# Reading a minibinder's interface with an HxlR-type protein

The surface this binder covers is built mostly from helices, with a few loop residues alongside, and it mixes hydrophobic and aromatic side chains with charged ones. It belongs to a bacterial HTH hxlR-type domain-containing protein. The binder is a 71-residue minibinder with three helices.

Target sequence: MQTNTDTERASCIVERTLDVIGGRWKVLILRELFQGVKRFNELQRALKGITQKMLTQQLREMESHGIVHREIYLQVPPKVEYSLTPLGESLKPIIDAMHEWGVKYLNQNN

Starting binder sequence: SSFTRRLQRRFLRRRRRRVRRRGREQGLDPESVAMLLKILDKIEQLLERAARQNEAQAELLLRFFQSLFGS

Predicted structure:
Amino acid sequence: MQTNTDTERASCIVERTLDVIGGRWKVLILRELFQGVKRFNELQRALKGITQKMLTQQLREMESHGIVHREIYLQVPPKVEYSLTPLGESLKPIIDAMHEWGVKYLNQNN
Amino acid sequence: SSFTRRLQRRFLRRRRRRVRRRGREQGLDPESVAMLLKILDKIEQLLERAARQNEAQAELLLRFFQSLFGS
């Protein structure tokens, strides 16, 4: 059964139509992190189609912009967690509005 | 700073122009275009609030939005 793969292909076509906003992975990462603290593999599983290299790059950029916090717990075995900074949390109304627009657009099947 | 503020205004002006142009090219209805422009208004308000509180954070936010929408 094709589920997220067909949706992802339709999303790519629609994303080309929606490129006036831009940026797919950063918005999806933010939406995951609004749910709470996440580990790398949790993010990768949630973001269908993202490669490990791409997710690493996005998280490093967002960390460098003060949006994402990366916490390393020095225990055995080591644990690495990603969360939003207060600055990152302040993006929520904007990201919610982007999501609402995307849902409306896709439901109307422009 | 006036430099960061100038960069912010240029960035948002370019984004608003792109939204209007792509909306026309892709046949988006006026309400859909208005919603996108409101998103840019929210971004502008956030950047202005950040600049009043912490100019370094405002610069980081501007860089984030530049990264989000491309160069």

Every structure and binding effect described here is predicted by computation, and none is measured. Each variant is built on the running best, initially the starting design, and compared with it. Replacements are always in the binder, and the residues they contact are the target's.

## Arg22→Glu/Leu36→Ile/Lys42→Ser/Leu68→Gln

Binder Arg22 forms a salt bridge with target Asp19, while Leu36 rests on target Trp101, Lys42 on Ala97 and Leu68 on Gly23. What is the verdict on these replacements?

Prediction: Highly detrimental. The variant cannot be placed reliably on the target, so its contacts are unknown. Glu22 would offer a negative charge to an aspartate, and Gln68 would make a hydrophobic contact polar, but no single replacement can be blamed.

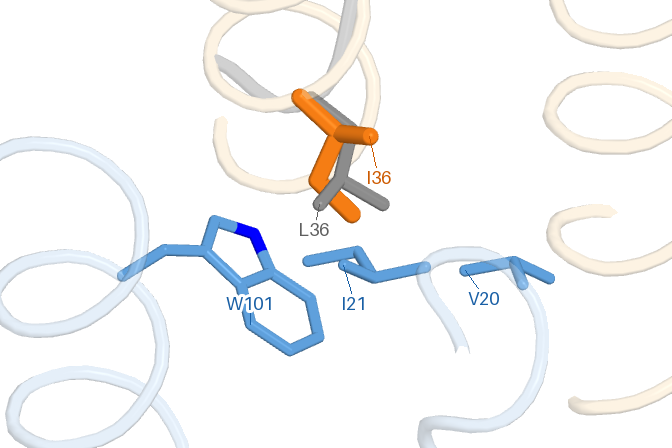
Leu36→Ile near target Val20, Ile21 and Trp101, with the variant overlaid on the earlier pose; in close-ups the old side chain is gray, the new one orange and the target's residues blue. The close-ups each come from a single predicted structure, whose polar contacts are dashed; the discussion ignores those that don't recur across predictions.

## Val19→Leu/Leu36→Ile/Ser67→Tyr/Leu68→Glu

Binder Val19 has no lasting contact. Leu36 lies against target Trp101, Ser67 hydrogen-bonds to Lys26, and Leu68 meets Gly23. Before this variant goes on the order sheet, does it hurt predicted binding?

Prediction: Yes, binding suffers badly. Again no trustworthy pose emerges. Both variants so far carry Ile36 and a polar residue at 68, which makes those changes suspects without separating their effects.

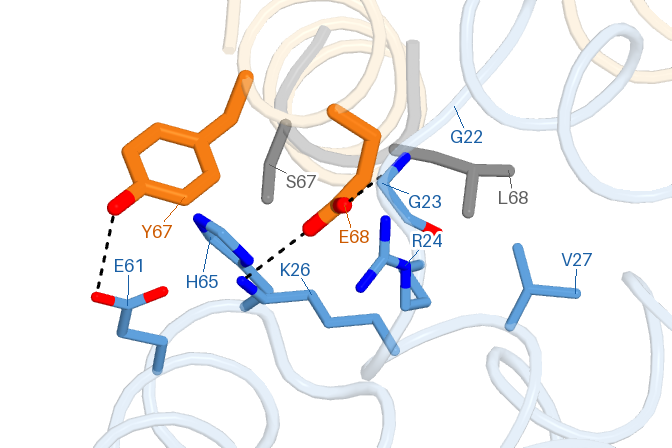
Leu68→Glu and Ser67→Tyr with target Gly23, Lys26, Glu61 and His65.

## Phe64→Trp

Binder Phe64, on the third helix, nestles among target Met62, His65, Ile67 and Leu91. Would tryptophan hurt the binder's modelled grip?

Prediction: Yes, it would weaken binding greatly. Trp64 keeps His65, Ile67 and Leu91 and reaches Lys26 and Leu30, but leaves Met62. The larger ring probably cannot seat itself as phenylalanine does, even though it touches plenty of the target.

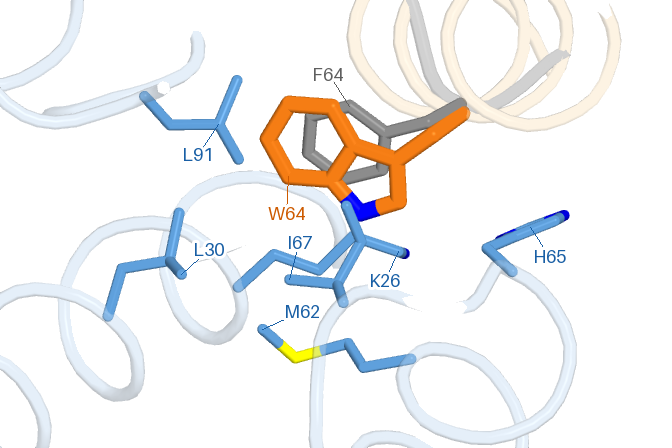
Phe64→Trp among target Lys26, Leu30, Met62, His65, Ile67 and Leu91, with the old binder overlaid on the new pose.

## Ser32→Asp

Binder Ser32, on the second helix, has a backbone hydrogen bond with target Trp101. Does aspartate render the binder less effective in the model?

Prediction: Yes, less effective. The hydrogen bond survives, and binder Leu36 even gains target Val20, so the contacts do not explain the decline. One possibility is the cost of holding a charge beside an aromatic ring without a salt bridge.

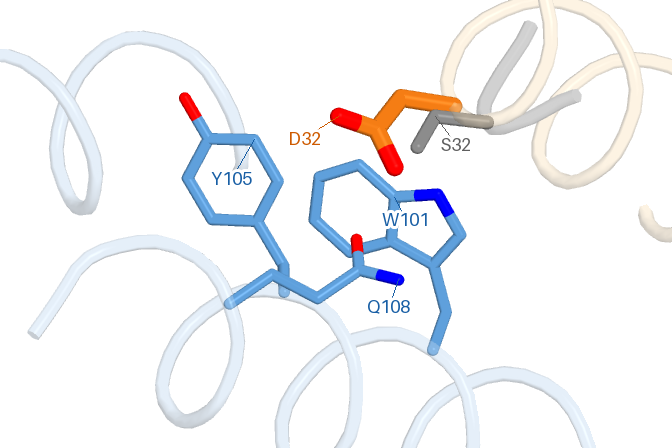
Ser32→Asp beside target Trp101, Tyr105 and Gln108.

## Ile43→Val/Phe64→Tyr/Ser67→Glu/Leu68→Asn

Binder Ile43 touches target Ile94, and Phe64 sits among Met62, His65, Ile67 and Leu91. Ser67 bonds to target Lys26, and Leu68 covers Gly23. In your opinion, does this set push predicted affinity up or down?

Prediction: Down, steeply. Val43 keeps Ile94, while Tyr64 trades Met62 for Lys26. Glu67 hydrogen-bonds to His65 but comes close to the like charge of Glu61. Asn68 touches Lys26 and bonds to Gly23 backbone to backbone, and the first helix adds contacts at target Asp19 and Ile21. Charge repulsion and poorer hydrophobic packing may together outweigh these gains.

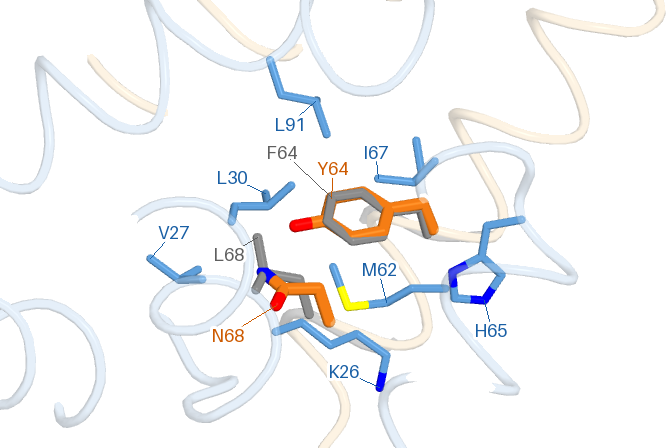
Phe64→Tyr and Leu68→Asn with target Lys26, Met62, His65, Ile67 and Leu91.

## Arg18→Tyr/Ile39→Met/Phe64→Pro/Phe69→Tyr

Binder Arg18 pairs with target Asp19, Ile39 lies on Ala97 and Met98, Phe64 fills its pocket by Leu91, and Phe69 touches Met98. What is the verdict here?

Prediction: Strongly detrimental. No dependable binding arrangement is found. Proline removes the ring at 64 and tends to disrupt helices, making it a plausible cause, although the other replacements could contribute.

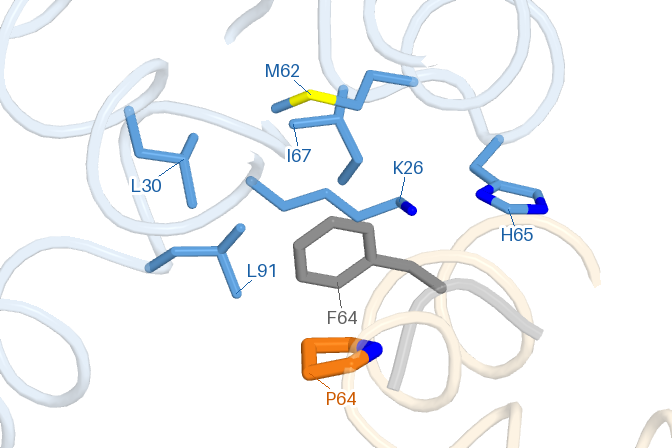
Phe64→Pro overlaid on the earlier pose, near target Met62, His65, Ile67 and Leu91.

## Gln8→Phe/Arg9→Glu/Val19→Ala/Lys42→Leu

Binder Gln8, Arg9 and Val19, all on the first helix, make no consistent contact, while Lys42 leans on target Ala97. Before ordering this one, should we expect binding to suffer?

Prediction: No, it is essentially neutral. The first-helix replacements stay out of contact, and Leu42 only grazes Pro93, Ile94 and Ala97. These positions seem peripheral, and the starting design remains the running best.

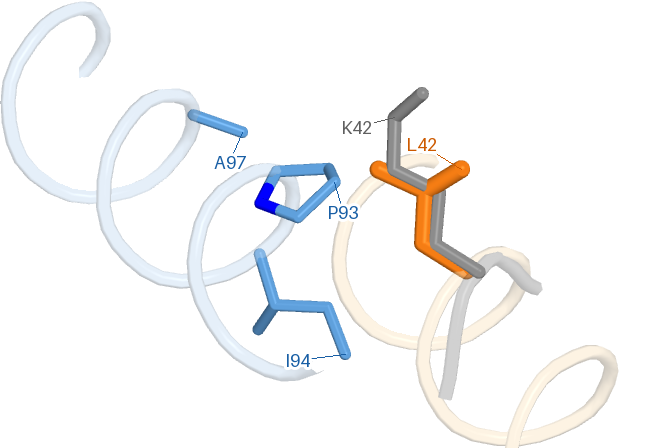
Lys42→Leu beside target Pro93, Ile94 and Ala97.

## Ile39→Lys

Binder Ile39 presses against target Ala97 and Met98 from the second helix. Would lysine loosen the computed grip?

Prediction: Yes, severely. The binder no longer settles into a credible pose. This replacement acts alone, and the likely problem is a charged side chain forced against a hydrophobic patch, where it would lose water without finding a partner.

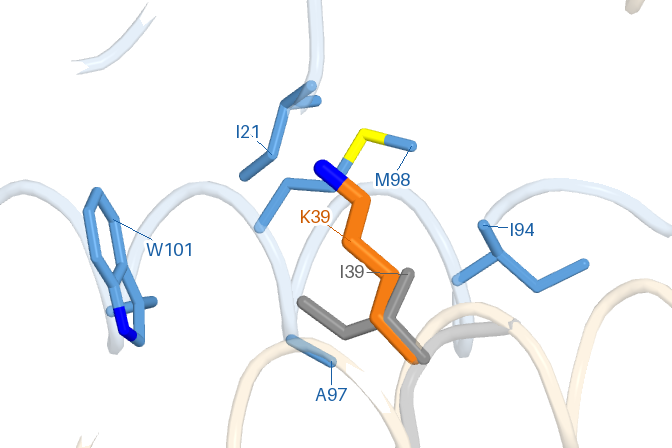
Ile39→Lys overlaid on the earlier pose, with target Ile94, Ala97, Met98 and Trp101.

## Ser67→Arg

Binder Ser67, near the end of the third helix, hydrogen-bonds to target Lys26. Does arginine make the binder less effective, as modelled?

Prediction: Yes, less effective. Arg67 gives up that bond, rests against Glu61 and His65, and forms a salt bridge with Glu61. These attractive-looking contacts do not account for the result. An exposed salt bridge may repay little of the cost of ordering a long side chain.

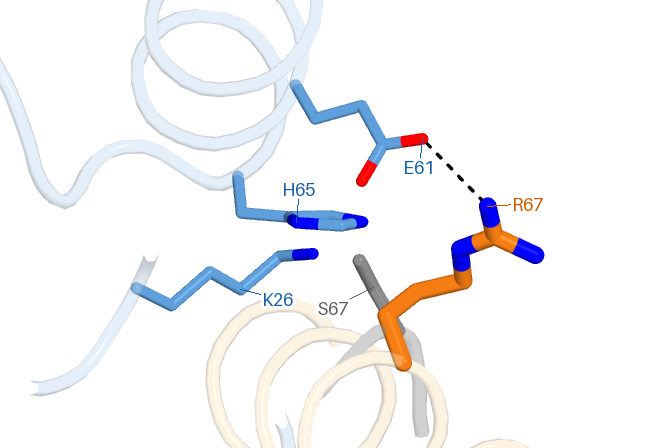
Ser67→Arg with target Lys26, Glu61 and His65.

## Met35→Phe

Binder Met35 lies across target Trp101 and Lys104. Which way do you think phenylalanine moves predicted affinity?

Prediction: Down. Phe35 keeps Trp101 but loses Lys104, while binder Leu36 picks up target Val20. A rigid, nonpolar ring may be poorly suited to this spot beside a lysine.

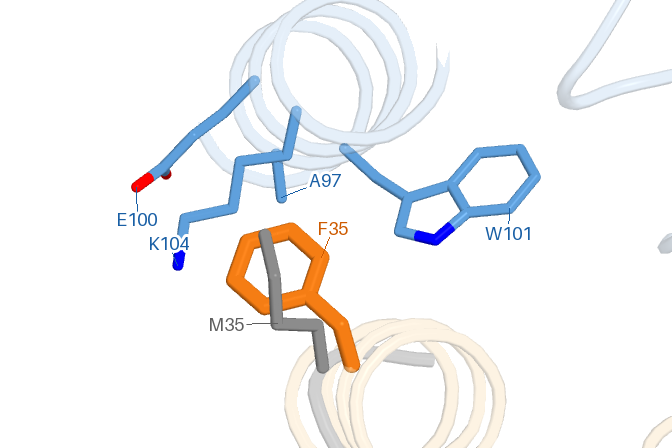
Met35→Phe near target Ala97, Glu100, Trp101 and Lys104.

## Leu60→Gly

Binder Leu60, on the third helix, sits against target His65. What is the verdict on removing its side chain?

Prediction: Beneficial. Gly60 only brushes His65, and binder Ser67 loses its hydrogen bond to target Lys26. Neither loss explains a gain, especially as glycine usually destabilizes helices. Perhaps removing bulk lets the helix settle more comfortably. This variant becomes the running best, and Gly60 is carried forward.

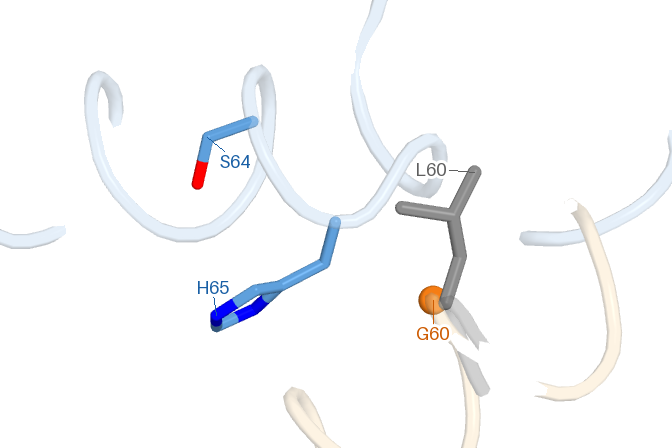
Leu60→Gly beside target Ser64 and His65.

## Phe69→Leu

In the running best, binder Phe69 rests on target Ile21. Before leucine joins the order sheet, does it hurt predicted binding?

Prediction: No, binding is about the same. Leu69 keeps Ile21, and binder Leu68 adds a contact with target Lys26. A hydrophobic side chain appears sufficient here, with or without a ring. The running best retains Phe69.

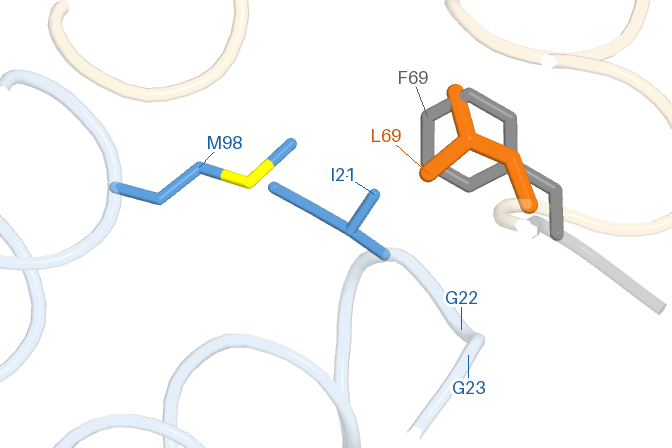
Phe69→Leu with target Ile21, Gly22, Gly23 and Met98.

## Leu46→Val/Arg63→Glu/Phe64→Leu/Phe65→Tyr

Binder Leu46 contacts target Ile94, Arg63 skims His65, and Phe65 touches Leu91. Phe64 now meets target Lys26, Leu30, Met62, His65, Ile67 and Leu91. Would this variant hurt the modelled grip?

Prediction: Yes, it would weaken it drastically. Its position on the target becomes uncertain. Leucine may underfill the pocket at 64, and Tyr65 may bring a hydroxyl into hydrophobic surroundings, but neither effect is isolated.

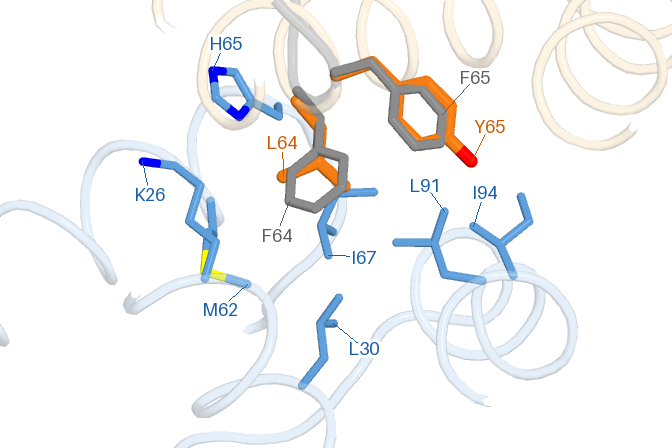
Phe64→Leu and Phe65→Tyr overlaid on the earlier pose, near target Leu30, Met62, Leu91 and Ile94.

## Leu36→Trp

Binder Leu36 touches target Ile21 and Trp101 in the running best. Does tryptophan leave the binder less effective in the prediction?

Prediction: No, more effective. Trp36 leaves Ile21 and spreads across Val14, Leu18, Met98 and Trp101, suggesting a hydrophobic hollow that leucine only partly fills. Binder Arg22 gains a hydrogen bond to the backbone of target Thr17, and binder Leu46 reaches Ser90. Binder Ser32 exchanges its backbone bond with Trp101 for another hydrogen bond to that residue, while binder Leu28 loses Tyr105. Trp36 joins Gly60 in the running best.

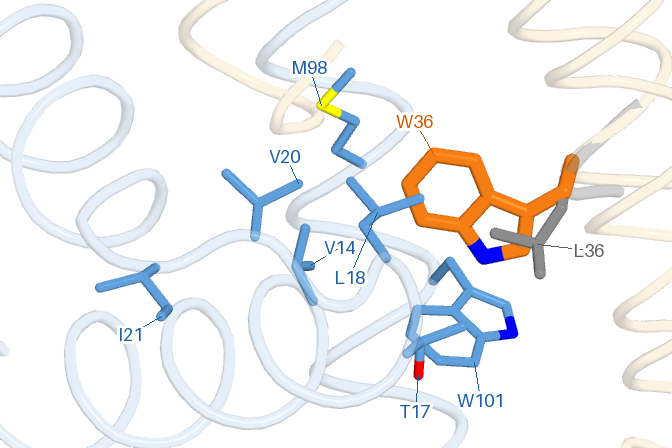
Leu36→Trp among target Val14, Leu18, Ile21, Met98 and Trp101.

## Gly27→Pro

Binder Gly27 lies in the loop between the first two helices and has no stable contact with the target. Would you expect proline to push affinity up or down?

Prediction: Down, sharply. Pro27 makes no steady contact either, but the interface shifts. Binder Arg22 loses its bonds to target Thr17 and Asp19, and Phe69 moves from target Leu18 to Ile21. Binder Trp36 also gains Ile21, and Leu68 adds a backbone bond with target Gly23. Glycine can adopt backbone angles that proline cannot, so the loop probably helps position the helices.

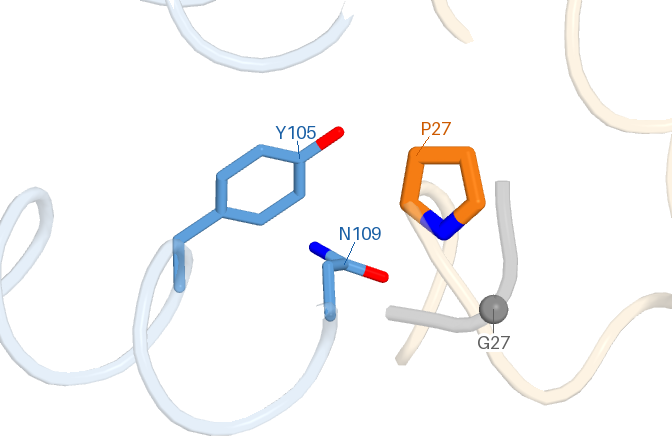
Gly27→Pro near target Tyr105 and Asn109, with the old binder overlaid on the new pose.

## Glu31→Thr/Lys42→Tyr/Phe64→Gln/Leu68→Thr

Binder Glu31 forms a salt bridge with target Lys104, and Lys42 now touches Ile94. Phe64 occupies its pocket between Leu30 and Leu91, and Leu68 meets Gly23 and Met98. What is the verdict on this combination?

Prediction: Very detrimental. No convincing pose remains. Removing a salt bridge while making hydrophobic anchors polar could explain this, though the share of each replacement is unknown.

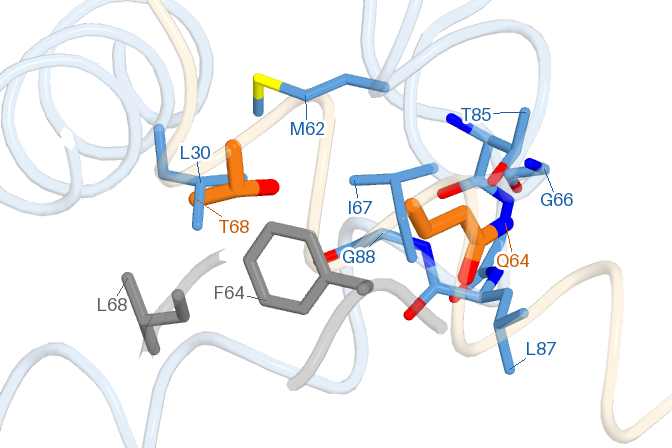
Phe64→Gln and Leu68→Thr overlaid on the earlier pose, with target Leu30, Met62, Ile67 and Leu87.

## Arg15→Glu/Ser32→Ala/Met35→Asp/Leu46→His

Binder Arg15 has no persistent contact. Ser32 touches and hydrogen-bonds to target Trp101, Met35 also rests on Trp101, and Leu46 lies on Ser90 and Ile94. Before this set is ordered, does it hurt predicted binding?

Prediction: No, it helps. Glu15 stays out of contact. Ala32 has a backbone hydrogen bond with Trp101 and touches both that residue and Tyr105. Asp35 forms a salt bridge with Lys104 and a hydrogen bond with Tyr105, while His46 keeps Ile94 and hydrogen-bonds to Ser90.

Elsewhere, binder Ile39 gains target Trp101, Arg22 loses target Thr17, and Lys42 loses target Ile94. Matching polar side chains to polar partners at the rim probably helps, but the credit belongs to the whole set, which is carried forward.

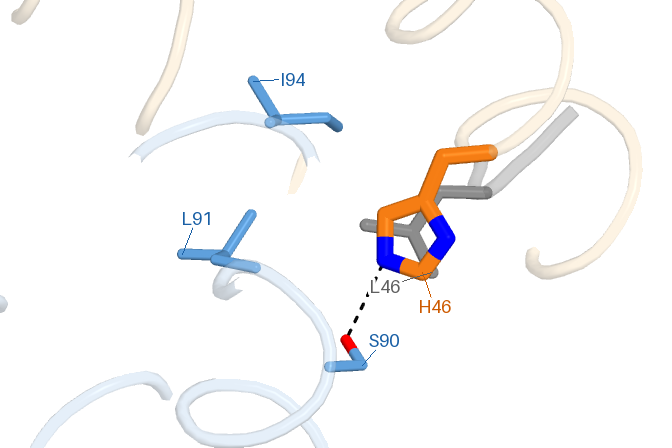
Leu46→His with target Ser90, Leu91 and Ile94.

## The resulting design

The overall best carries Arg15→Glu/Ser32→Ala/Met35→Asp/Leu36→Trp/Leu46→His/Leu60→Gly. It is predicted to bind far better than the starting design, with a confidently modelled interface formed by its second and third helices.

Final binder sequence: SSFTRRLQRRFLRRERRRVRRRGREQGLDPEAVADWLKILDKIEQHLERAARQNEAQAEGLLRFFQSLFGS

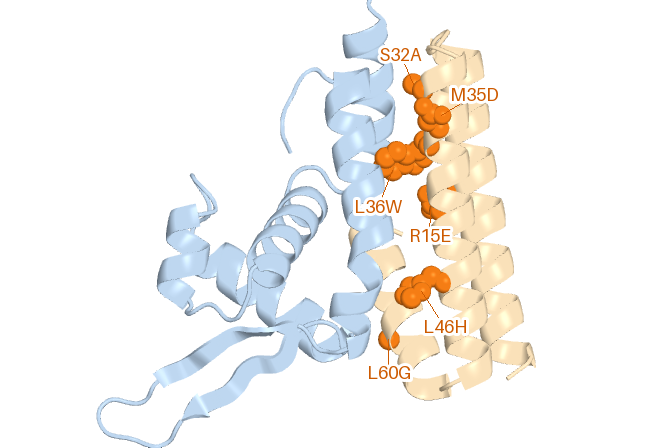
The whole final complex, with the target pale blue, the binder pale orange and the side chains that differ from the start as orange spheres.

## What this target wants from a binder

The predictions favor a hydrophobic core. On the binder's second helix, that means tryptophan at 36, which ends up against target Met98 and Trp101, with Ile39 on Ala97, Met98 and Trp101, and Ile43 on Ile94.

On the third helix, they favor phenylalanine at 64, among target Lys26, Leu30, Met62, His65, Ile67 and Leu91. Every variant that changes it fares far worse, although only tryptophan is tested alone. Binder Leu61, Phe65 and Leu68 extend the hydrophobic face, position 69 accepts phenylalanine or leucine, and glycine does better than leucine at 60.

At the rim, the favored design offers Glu31 and Asp35 to target Lys104, Ala32 to Trp101 and Tyr105, and His46 to Ser90, though none of these is tested in isolation.

The predictions argue against lysine at binder position 39, aspartate at 32, phenylalanine at 35, arginine at 67 and proline in place of loop Gly27. Polar residues at 68 also warrant caution, since they appear only in combinations that fare badly.